# Designing a minibinder for archaeal prefoldin subunit alpha

The target is prefoldin subunit alpha, from Archaea.

Target sequence: MLVNMPKKKATKKKEETTESKKDSESSKAEPLSAKGKPLSTAAKLQTPEENIKLEQNKYIQLQLLDQQIKQVQQYLQTFDQQLVEIRSVISSLKELSTLKKGDQILAPIASGIFIKAKLEDNQEVRVNVGSSTVVTKSIEGAIKMLQEQEAEITQYRNDTLVKFNELMHQAEALQG

Starting minibinder: MDIDLPANDKPLTEEQLREIKRRLEEKFGTPVVFQEFMPGVYEFFLADRSPDFSKASGLVFPSGRVLEF

Computed backbone of the complex, before any changes:
């Protein structure tokens, strides 16, 4: 509930407490006045207690926006990491398709560590499609699948960037 | 990397979401809650890792693809 979309989150609890009616004390007025009279109740009408509550609510709202902004930044970083990985795999598959049986390759066994191996076959690859499910695809089929995934993630990354900019604008408006 | 073919541009139906929820719950051994992040894209939360739903464990896209963080 982040509220930016009426998604009612799971619980928003409260912080909306603030609306519990606060009726506010419209009580009027006592501080009024400069010269004896009714001061315009216009905008200045907040009692000191109302002003403190307004500032507390603004502070809470800024904290919630800051949390949302950090979440969205994390999602953007995750999308960028996925895009880099997808592009690297596509590049590697294209390079693999130019090799032939018996060519020496470097096979990764851990981050940054490789062993020498000989290519047994470059007609098909085994692709993990989720939940430990592995299927066999041609190299070209795997490249096409990855390109479609790249496009999908790029679309959602761009939409997420729009949301990020909107949250930043909201935070700036509250602070200024 | 969990890769599905993105052949479906339509939003996930409630039945599809329920099946994805069931598979995620089976995989992770904890209740899963979805929250729509943007049209058609859902955050999912694992109750044992984010009981207050403050930190999503991944996203689910309209294609049915799941991205784990």
């Amino acid at each position: 509930m982040l509220v930016n979309m009426p998604k009612k989150k799971a619980t928003k609890k409260k912080e909306e407490t603030t609306e519990s009616k606060k009726d506010s004390e419209s009580s009027k007025a006592e501080p009024l006045s400069a010269k004896g009279k009714p001061l315009s109740t216009a905008a200045k009408l907040q009692t000191p207690e109302e002003n403190i509550k307004l500032e507390q609510n603004k502070y809470i709202q800024l904290q919630l926006l800051d949390q949302q902004i950090k979440q969205v930044q994390q999602y953007l970083q995750t999308f960028d990491q996925q895009l880099v990985e997808i592009r690297s795999v596509i590049s590697s598959l294209k390079e693999l398709s130019t090799l032939k049986k018996g060519d020496q390759i470097l096979a990764p066994i851990a981050s940054g560590i490789f062993i020498k191996a000989k290519l047994e076959d470059n007609q098909e690859v085994r692709v993990n499609v989720g939940s430990s499910t592995v299927v066999t695809k041609s190299i070209e089929g795997a490249i096409k699948m990855l390109q479609e995934q790249e496009a999908e993630i790029t679309q959602y990354r761009n939409d997420t960037l729009v949301k990020f900019n909107e949250l930043m604008h909201q935070a700036e408006a509250l602070q200024g | 990397m969990d890769i599905d073919l993105p052949a479906n541009d339509k939003p996930l139906t409630e039945e599809q979401l329920r099946e994805i929820k069931r598979r995620l719950e089976e995989k992770f051994g904890t209740p899963v809650v979805f929250q729509e992040f943007m049209p058609g894209v859902y955050e999912f939360f694992l109750a044992d890792r984010s009981p207050d739903f403050s930190k999503a464990s991944g996203l689910v896209f309209p294609s049915g693809r799941v991205l784990e963080f």

All structures and effects on binding described here are computed, and none has been measured.

## The binder's loops, helix and first two strands

Round 1 makes the replacements P6Q/R23L, in the binder's opening loop and its helix. The starting design has no reliably modelled position on the target, so neither old residue has known contacts. Predicted binding is essentially unchanged. Neither Q6 nor L23 touches the target consistently, and the starting design is retained.

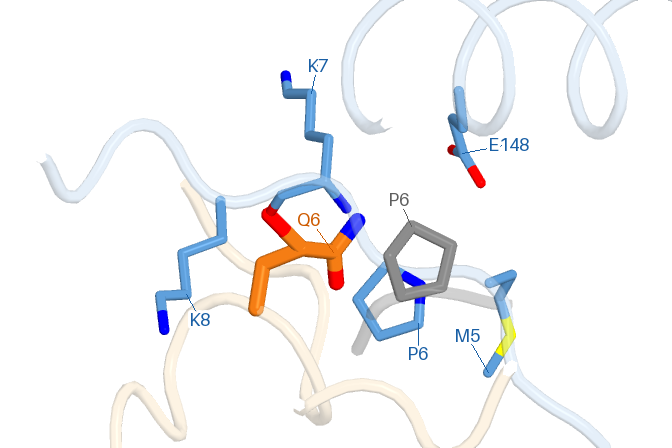
P6Q is shown with the old binder laid onto the new pose, near target M5, P6, K7, K8 and E148, with the old side chain gray, the new one orange and target residues blue. The close-ups each come from a single predicted structure, whose polar contacts are dashed; the description keeps to bonds found in a majority of the models.

Round 2 tries E36V/F37L, exchanging an acidic and an aromatic residue in binder strand 1 for aliphatic ones. Again, no contacts can be assigned to the old residues. The variant scores below the starting design and is dropped. Its placement is also uncertain, so contacts cannot explain the decline.

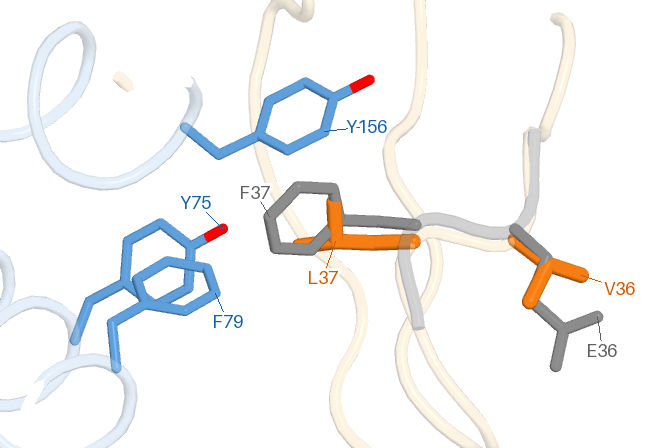
E36V/F37L is shown near target Y75, F79 and Y156, with the old binder laid onto the new pose.

In round 3, M1F/A47L changes two binder loop residues whose partners, if any, are unknown. The design scores level with the start, and neither replacement is kept. F1 and L47 form no lasting contact with the target, which suggests that the added hydrophobic surface has nothing to rest against.

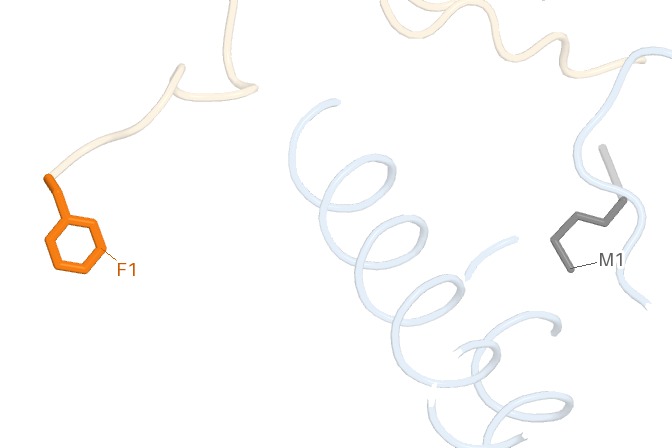
M1F is shown with the old binder laid onto the new pose and no target residue close enough to be drawn.

Round 4 introduces two large aromatic side chains through V41Y/K55W, in binder strand 2 and a loop. The old valine and lysine have no established contacts. Expected affinity stays about the same, and the binder still lacks a dependable docking position. Both replacements are set aside.

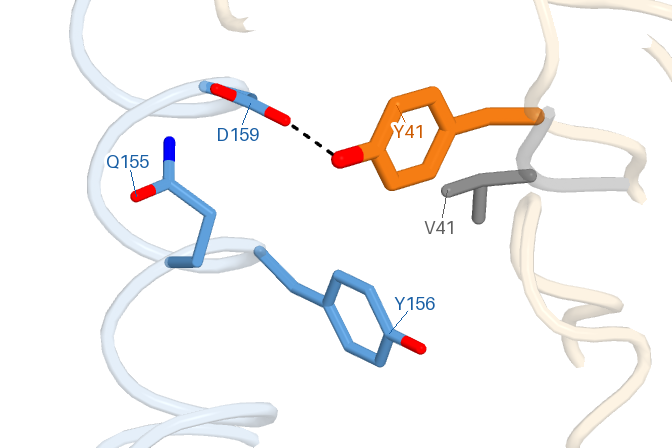
V41Y is shown near target Q155, Y156 and D159.

Round 5 tests Q35F/P62M, in binder strand 1 and the loop after strand 3, where the old residues likewise have no defined partners. The pair is predicted to make little difference to binding. The complex remains too uncertain to interpret, and the starting sequence is still the best design so far.

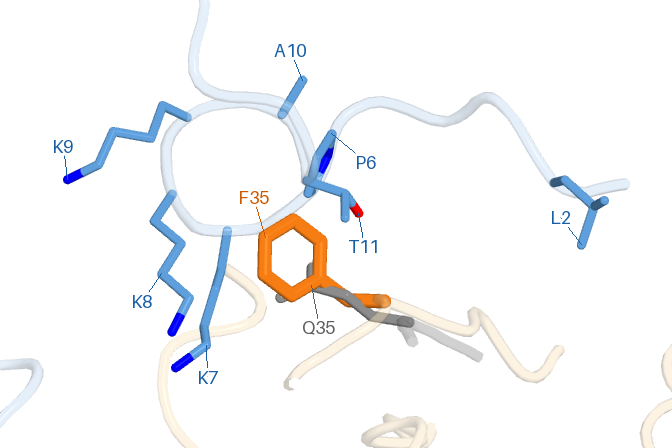
Q35F is shown near target L2, P6, K7, K8, K9, A10 and T11.

## The strands facing target F79 and Y156

Round 6 combines D2N/F61L, removing a charge near the binder's N-terminus and an aromatic ring from strand 3. Neither D2 nor F61 has contacts that can be trusted. This design is predicted to bind more tightly and becomes the best design so far, carrying both replacements forward.

The binder now takes up a defined position, with L61 against target F79, E152 and Y156, while N2 has no regular partner. A branched leucine may fit between these helical residues more easily than a rigid phenyl ring. That makes F61L the likelier cause, although it is not tested alone.

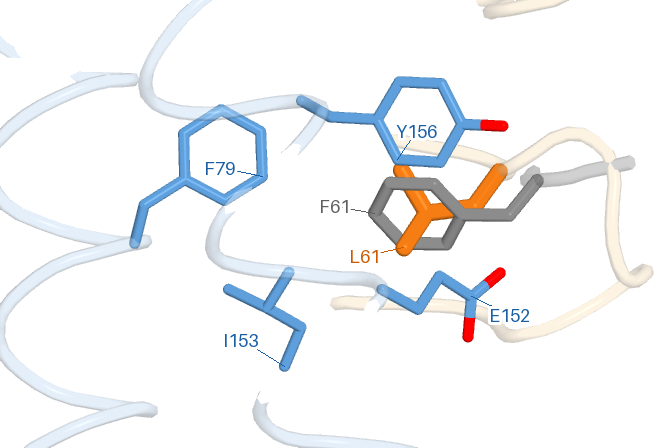
F61L is shown with target F79, E152, I153 and Y156.

In round 7, M38Q/L61F puts a polar amide in binder strand 1 and restores the phenylalanine in strand 3. Beforehand, M38 lies against target D159 and T160, and L61 against F79, E152 and Y156. The pair is predicted to impair binding and is not kept. The binder loses its defined placement. A poorer fit at position 61, the loss of methionine's nonpolar surface, or both could be responsible.

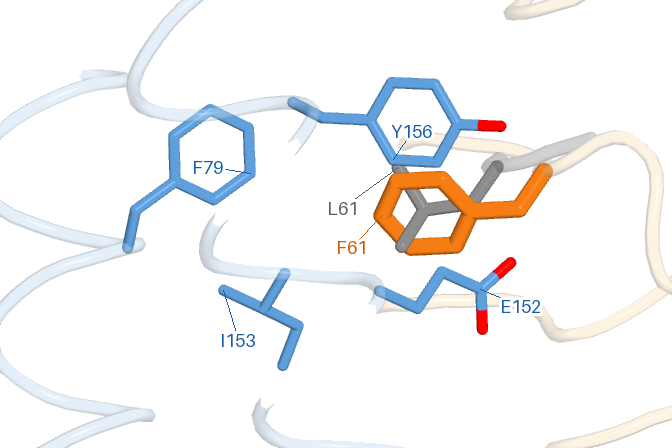
L61F is shown with target F79, E152, I153 and Y156.

Round 8 applies M1L/K10E to two binder loop residues that have no steady contact with the target. The variant scores about even with the best design so far, which stays in place. L1 and E10 also remain unengaged. Elsewhere, binder R65 gains a salt bridge to target E152 while L61 loses its contact with that residue, an exchange with no apparent net benefit.

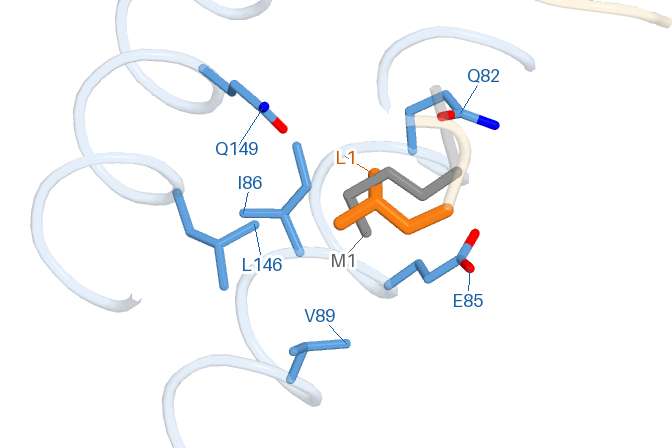
M1L is shown near target Q82, E85, I86, V89, L146 and Q149.

Round 9 makes two conservative replacements, V41L/S54T. Binder V41, in strand 2, rests on target Y156, and the backbone of loop residue S54 forms a hydrogen bond with target Q71. Together they are expected to enhance affinity greatly, and both enter the best design so far.

L41 and T54 keep the same partners, but the binder shifts. Its M38 now also reaches target Y156, the backbone of P39 hydrogen bonds to that tyrosine, and L61 gains target I153. Binder F37 gives up its contact with target T160. The longer leucine plausibly helps neighboring residues close around Y156, though a contribution from the threonine cannot be separated out.

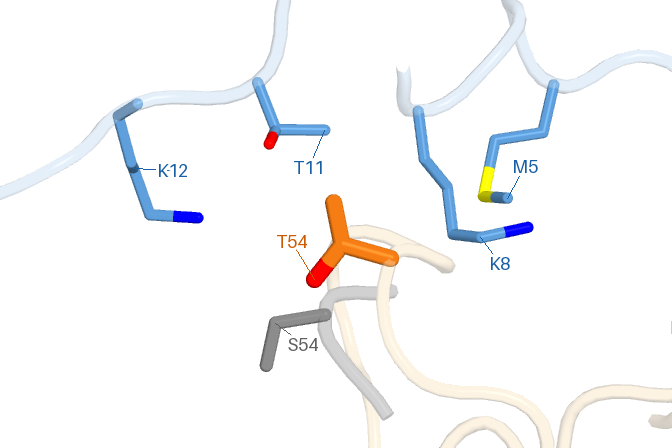
S54T is shown near target M5, K8, T11 and K12.

## Contacts along the target's helices

Round 10 pairs E14D/F69W. E14, in the binder's helix, makes no consistent contact, whereas the C-terminal F69 lies across target Q74, Y75 and T78. The design is predicted to bind much more weakly and is discarded. It can no longer be placed reliably. Tryptophan may be too bulky for this patch, but aspartate is less favorable in helices than glutamate and could also contribute.

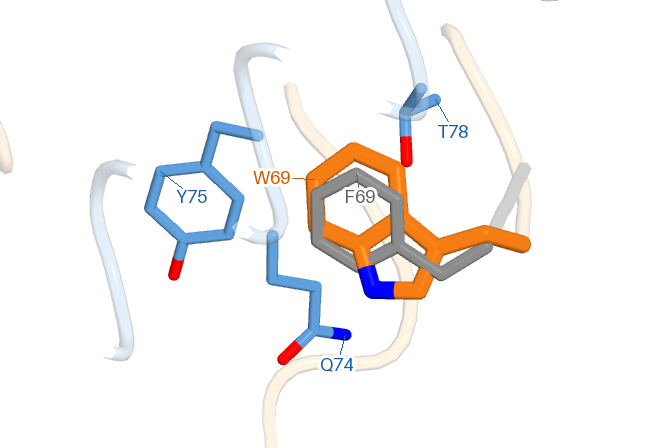
F69W is shown with target Q74, Y75 and T78.

Round 11 makes the single replacement M38S. The binder's methionine spans target Y156, D159 and T160. The serine variant scores far below the best design so far, so M38 stays. No convincing complex remains, and here the effect belongs to one position. A short, polar serine probably cannot replace the long side chain that covers the tyrosine ring and the nonpolar parts of its neighbors.

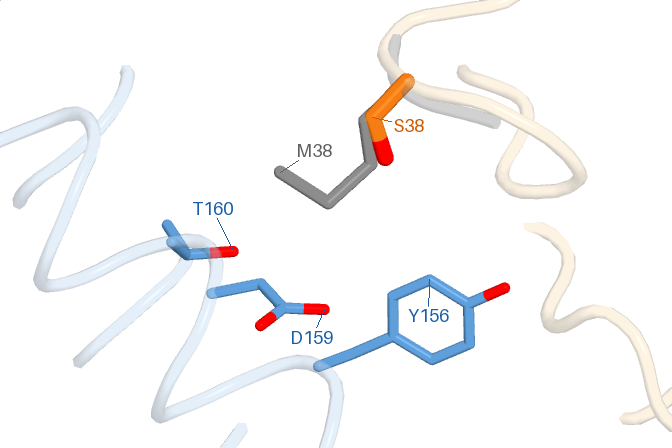
M38S is shown with target Y156, D159 and T160, with the variant laid onto the earlier design's pose.

In round 12, L41Y/L67Y exchanges two binder leucines for tyrosines. L41 contacts target Y156, and L67, in strand 4, sits against target F79 and Q82. The pair is expected to reduce affinity sharply, and both leucines are retained. The variant has no well-defined position on the target. Either larger ring could crowd the interface. Y41 also brought no gain in round 4, but that design had no established interface to disturb.

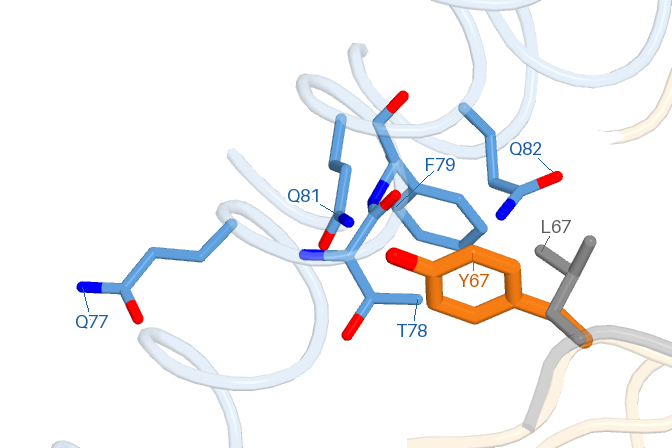
L67Y is shown near target Q77, T78, F79, Q81 and Q82, with the variant laid onto the earlier design's pose.

Round 13 tests F69L alone, at the binder's terminal residue, where phenylalanine touches target Q74, Y75 and T78. The replacement is predicted to improve binding and joins the best design so far. L69 keeps the same partners, the binder shifts, and its P62 gains a contact with target E152. The patch evidently does not need an aromatic ring. A smaller hydrophobic side chain may let the binder settle more closely, which would also fit the result with tryptophan in round 10.

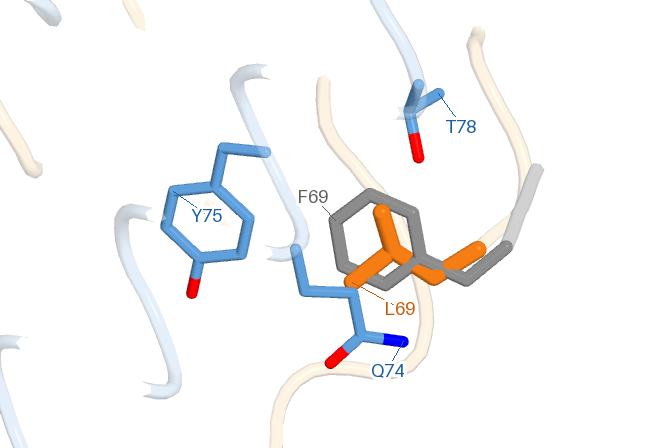
F69L is shown with target Q74, Y75 and T78.

## The interface margins and the region around target Y75

Round 14 reverses a charge with K55E, at a binder loop residue that has no regular target partner. Predicted binding hardly changes, and the lysine is kept. Although the binder moves, E55 makes no steady contact either, suggesting that the charge here matters little.

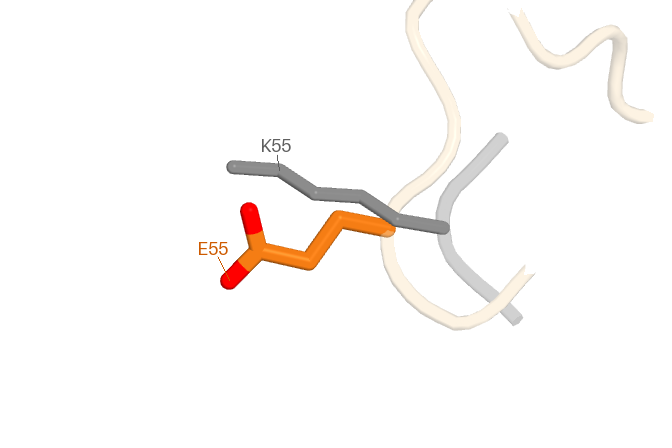
K55E is shown with no target residue close enough to be drawn.

Round 15 makes the replacement D4P in the binder's opening loop, where the aspartate does not consistently touch the target. The variant scores on a par with the best design so far and is not adopted. The binder's position shifts, but P4 stays unengaged. Proline restricts the backbone, which seems to offer little in a segment outside the interface.

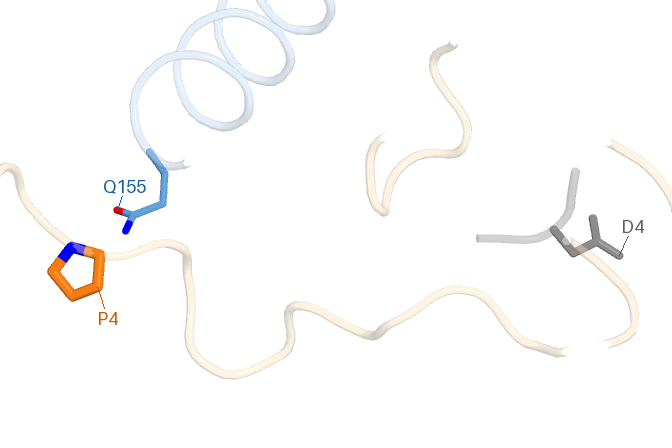
D4P is shown near target Q155, with the old binder laid onto the new pose.

Round 16 combines V33R/K55E, in binder strand 1 and the loop tested in round 14. Neither old residue has a lasting target contact. Affinity is expected to remain about the same, and the pair is left behind. R33 finds no partner, E55 only grazes target Q71, and binder R65 comes to rest against target Q149. These peripheral contacts appear to add little.

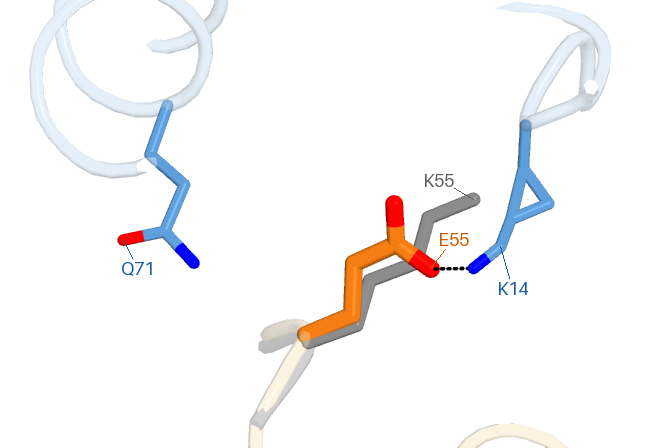
K55E is shown near target K14 and Q71.

In round 17, F37P/M38F alters adjacent residues in binder strand 1. F37 nestles against target V72, Y75 and K163, while M38 covers target Y156, D159 and T160. The replacements are predicted to impair binding severely and are rejected. The binder's placement becomes uncertain. Proline removes the aromatic ring and a backbone hydrogen bond donor, so it may disrupt both packing and the strand. Phenylalanine at position 38 may also be too rigid to follow the surface as methionine does.

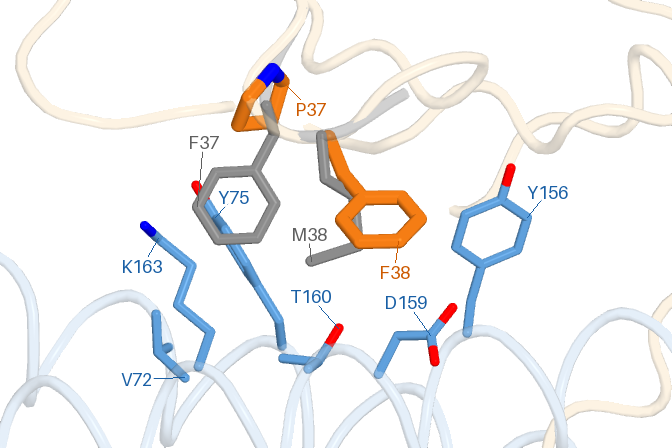
F37P/M38F is shown with target V72, Y75, Y156, D159, T160 and K163, with the variant laid onto the earlier design's pose.

Round 18 tries F37N/E43D. Binder F37 contacts target V72, Y75 and K163, and E43, in strand 2, both lies against Y75 and hydrogen bonds to it. The design scores far below the best design so far and is not carried forward. It too lacks a reliable docking position. Asparagine offers little hydrophobic surface, and the shorter aspartate may fail to reach the tyrosine, so either replacement could undermine the contacts around Y75.

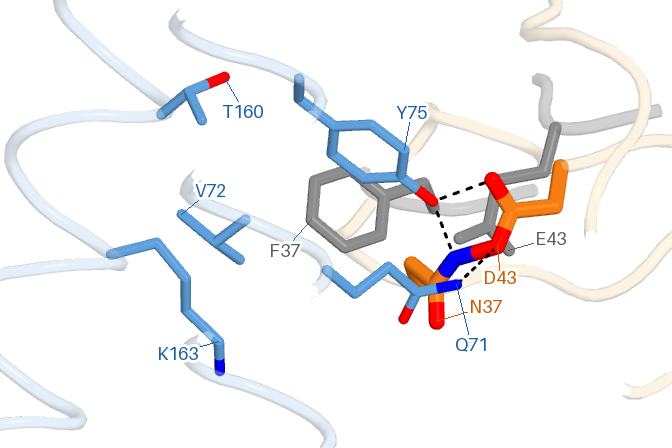
F37N/E43D is shown with target Q71, V72, Y75, T160 and K163.

## The complex and what the target favors

The best design overall comes from round 13 and carries D2N/V41L/S54T/F61L/F69L. It is predicted to bind much more tightly than the starting design, and its interface is modelled with confidence.

Final minibinder: MNIDLPANDKPLTEEQLREIKRRLEEKFGTPVVFQEFMPGLYEFFLADRSPDFTKASGLVLPSGRVLEL

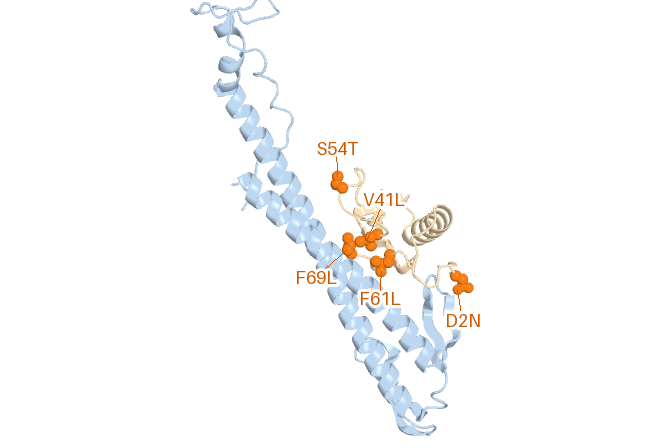
The whole final complex is shown with the target pale blue, the binder pale orange and the side chains that differ from the start as orange spheres.

The predictions favor a binder whose strands lay medium-sized hydrophobic side chains around three aromatic residues on the target's helices: Y75, F79 and Y156. Target Y156 is surrounded by binder M38, L41, L61 and P62, and hydrogen bonds to the backbone of P39. Position 38 favors a long, flexible, nonpolar side chain. The best design has leucine at 41 and 61, although each arrived with a second replacement.

Around target Y75 and F79, the modelled interface uses phenylalanine at binder position 37, glutamate at 43, and leucine at 59, 67 and 69. A single replacement supports leucine over phenylalanine at 69. The preferences at 37, 43 and 67 rest on paired replacements, and position 59 is untested.

Hydrogen bonds complete the interface: binder R23 to target S131, the T54 backbone to target Q71, S63 to target E152, and R65 to target Q82 and Q149. Their individual value is not established.

The predictions argue against serine at binder position 38 and, less directly, against glutamine or phenylalanine there. They also caution against aromatic rings in place of the leucines at 41, 61, 67 and 69, losing the ring at 37, and shortening the glutamate at 43. The replacements tried at loop positions 1, 4, 10 and 55 offer no predicted gain. This target appears to favor a close fit around its aromatic residues over added hydrophobic bulk.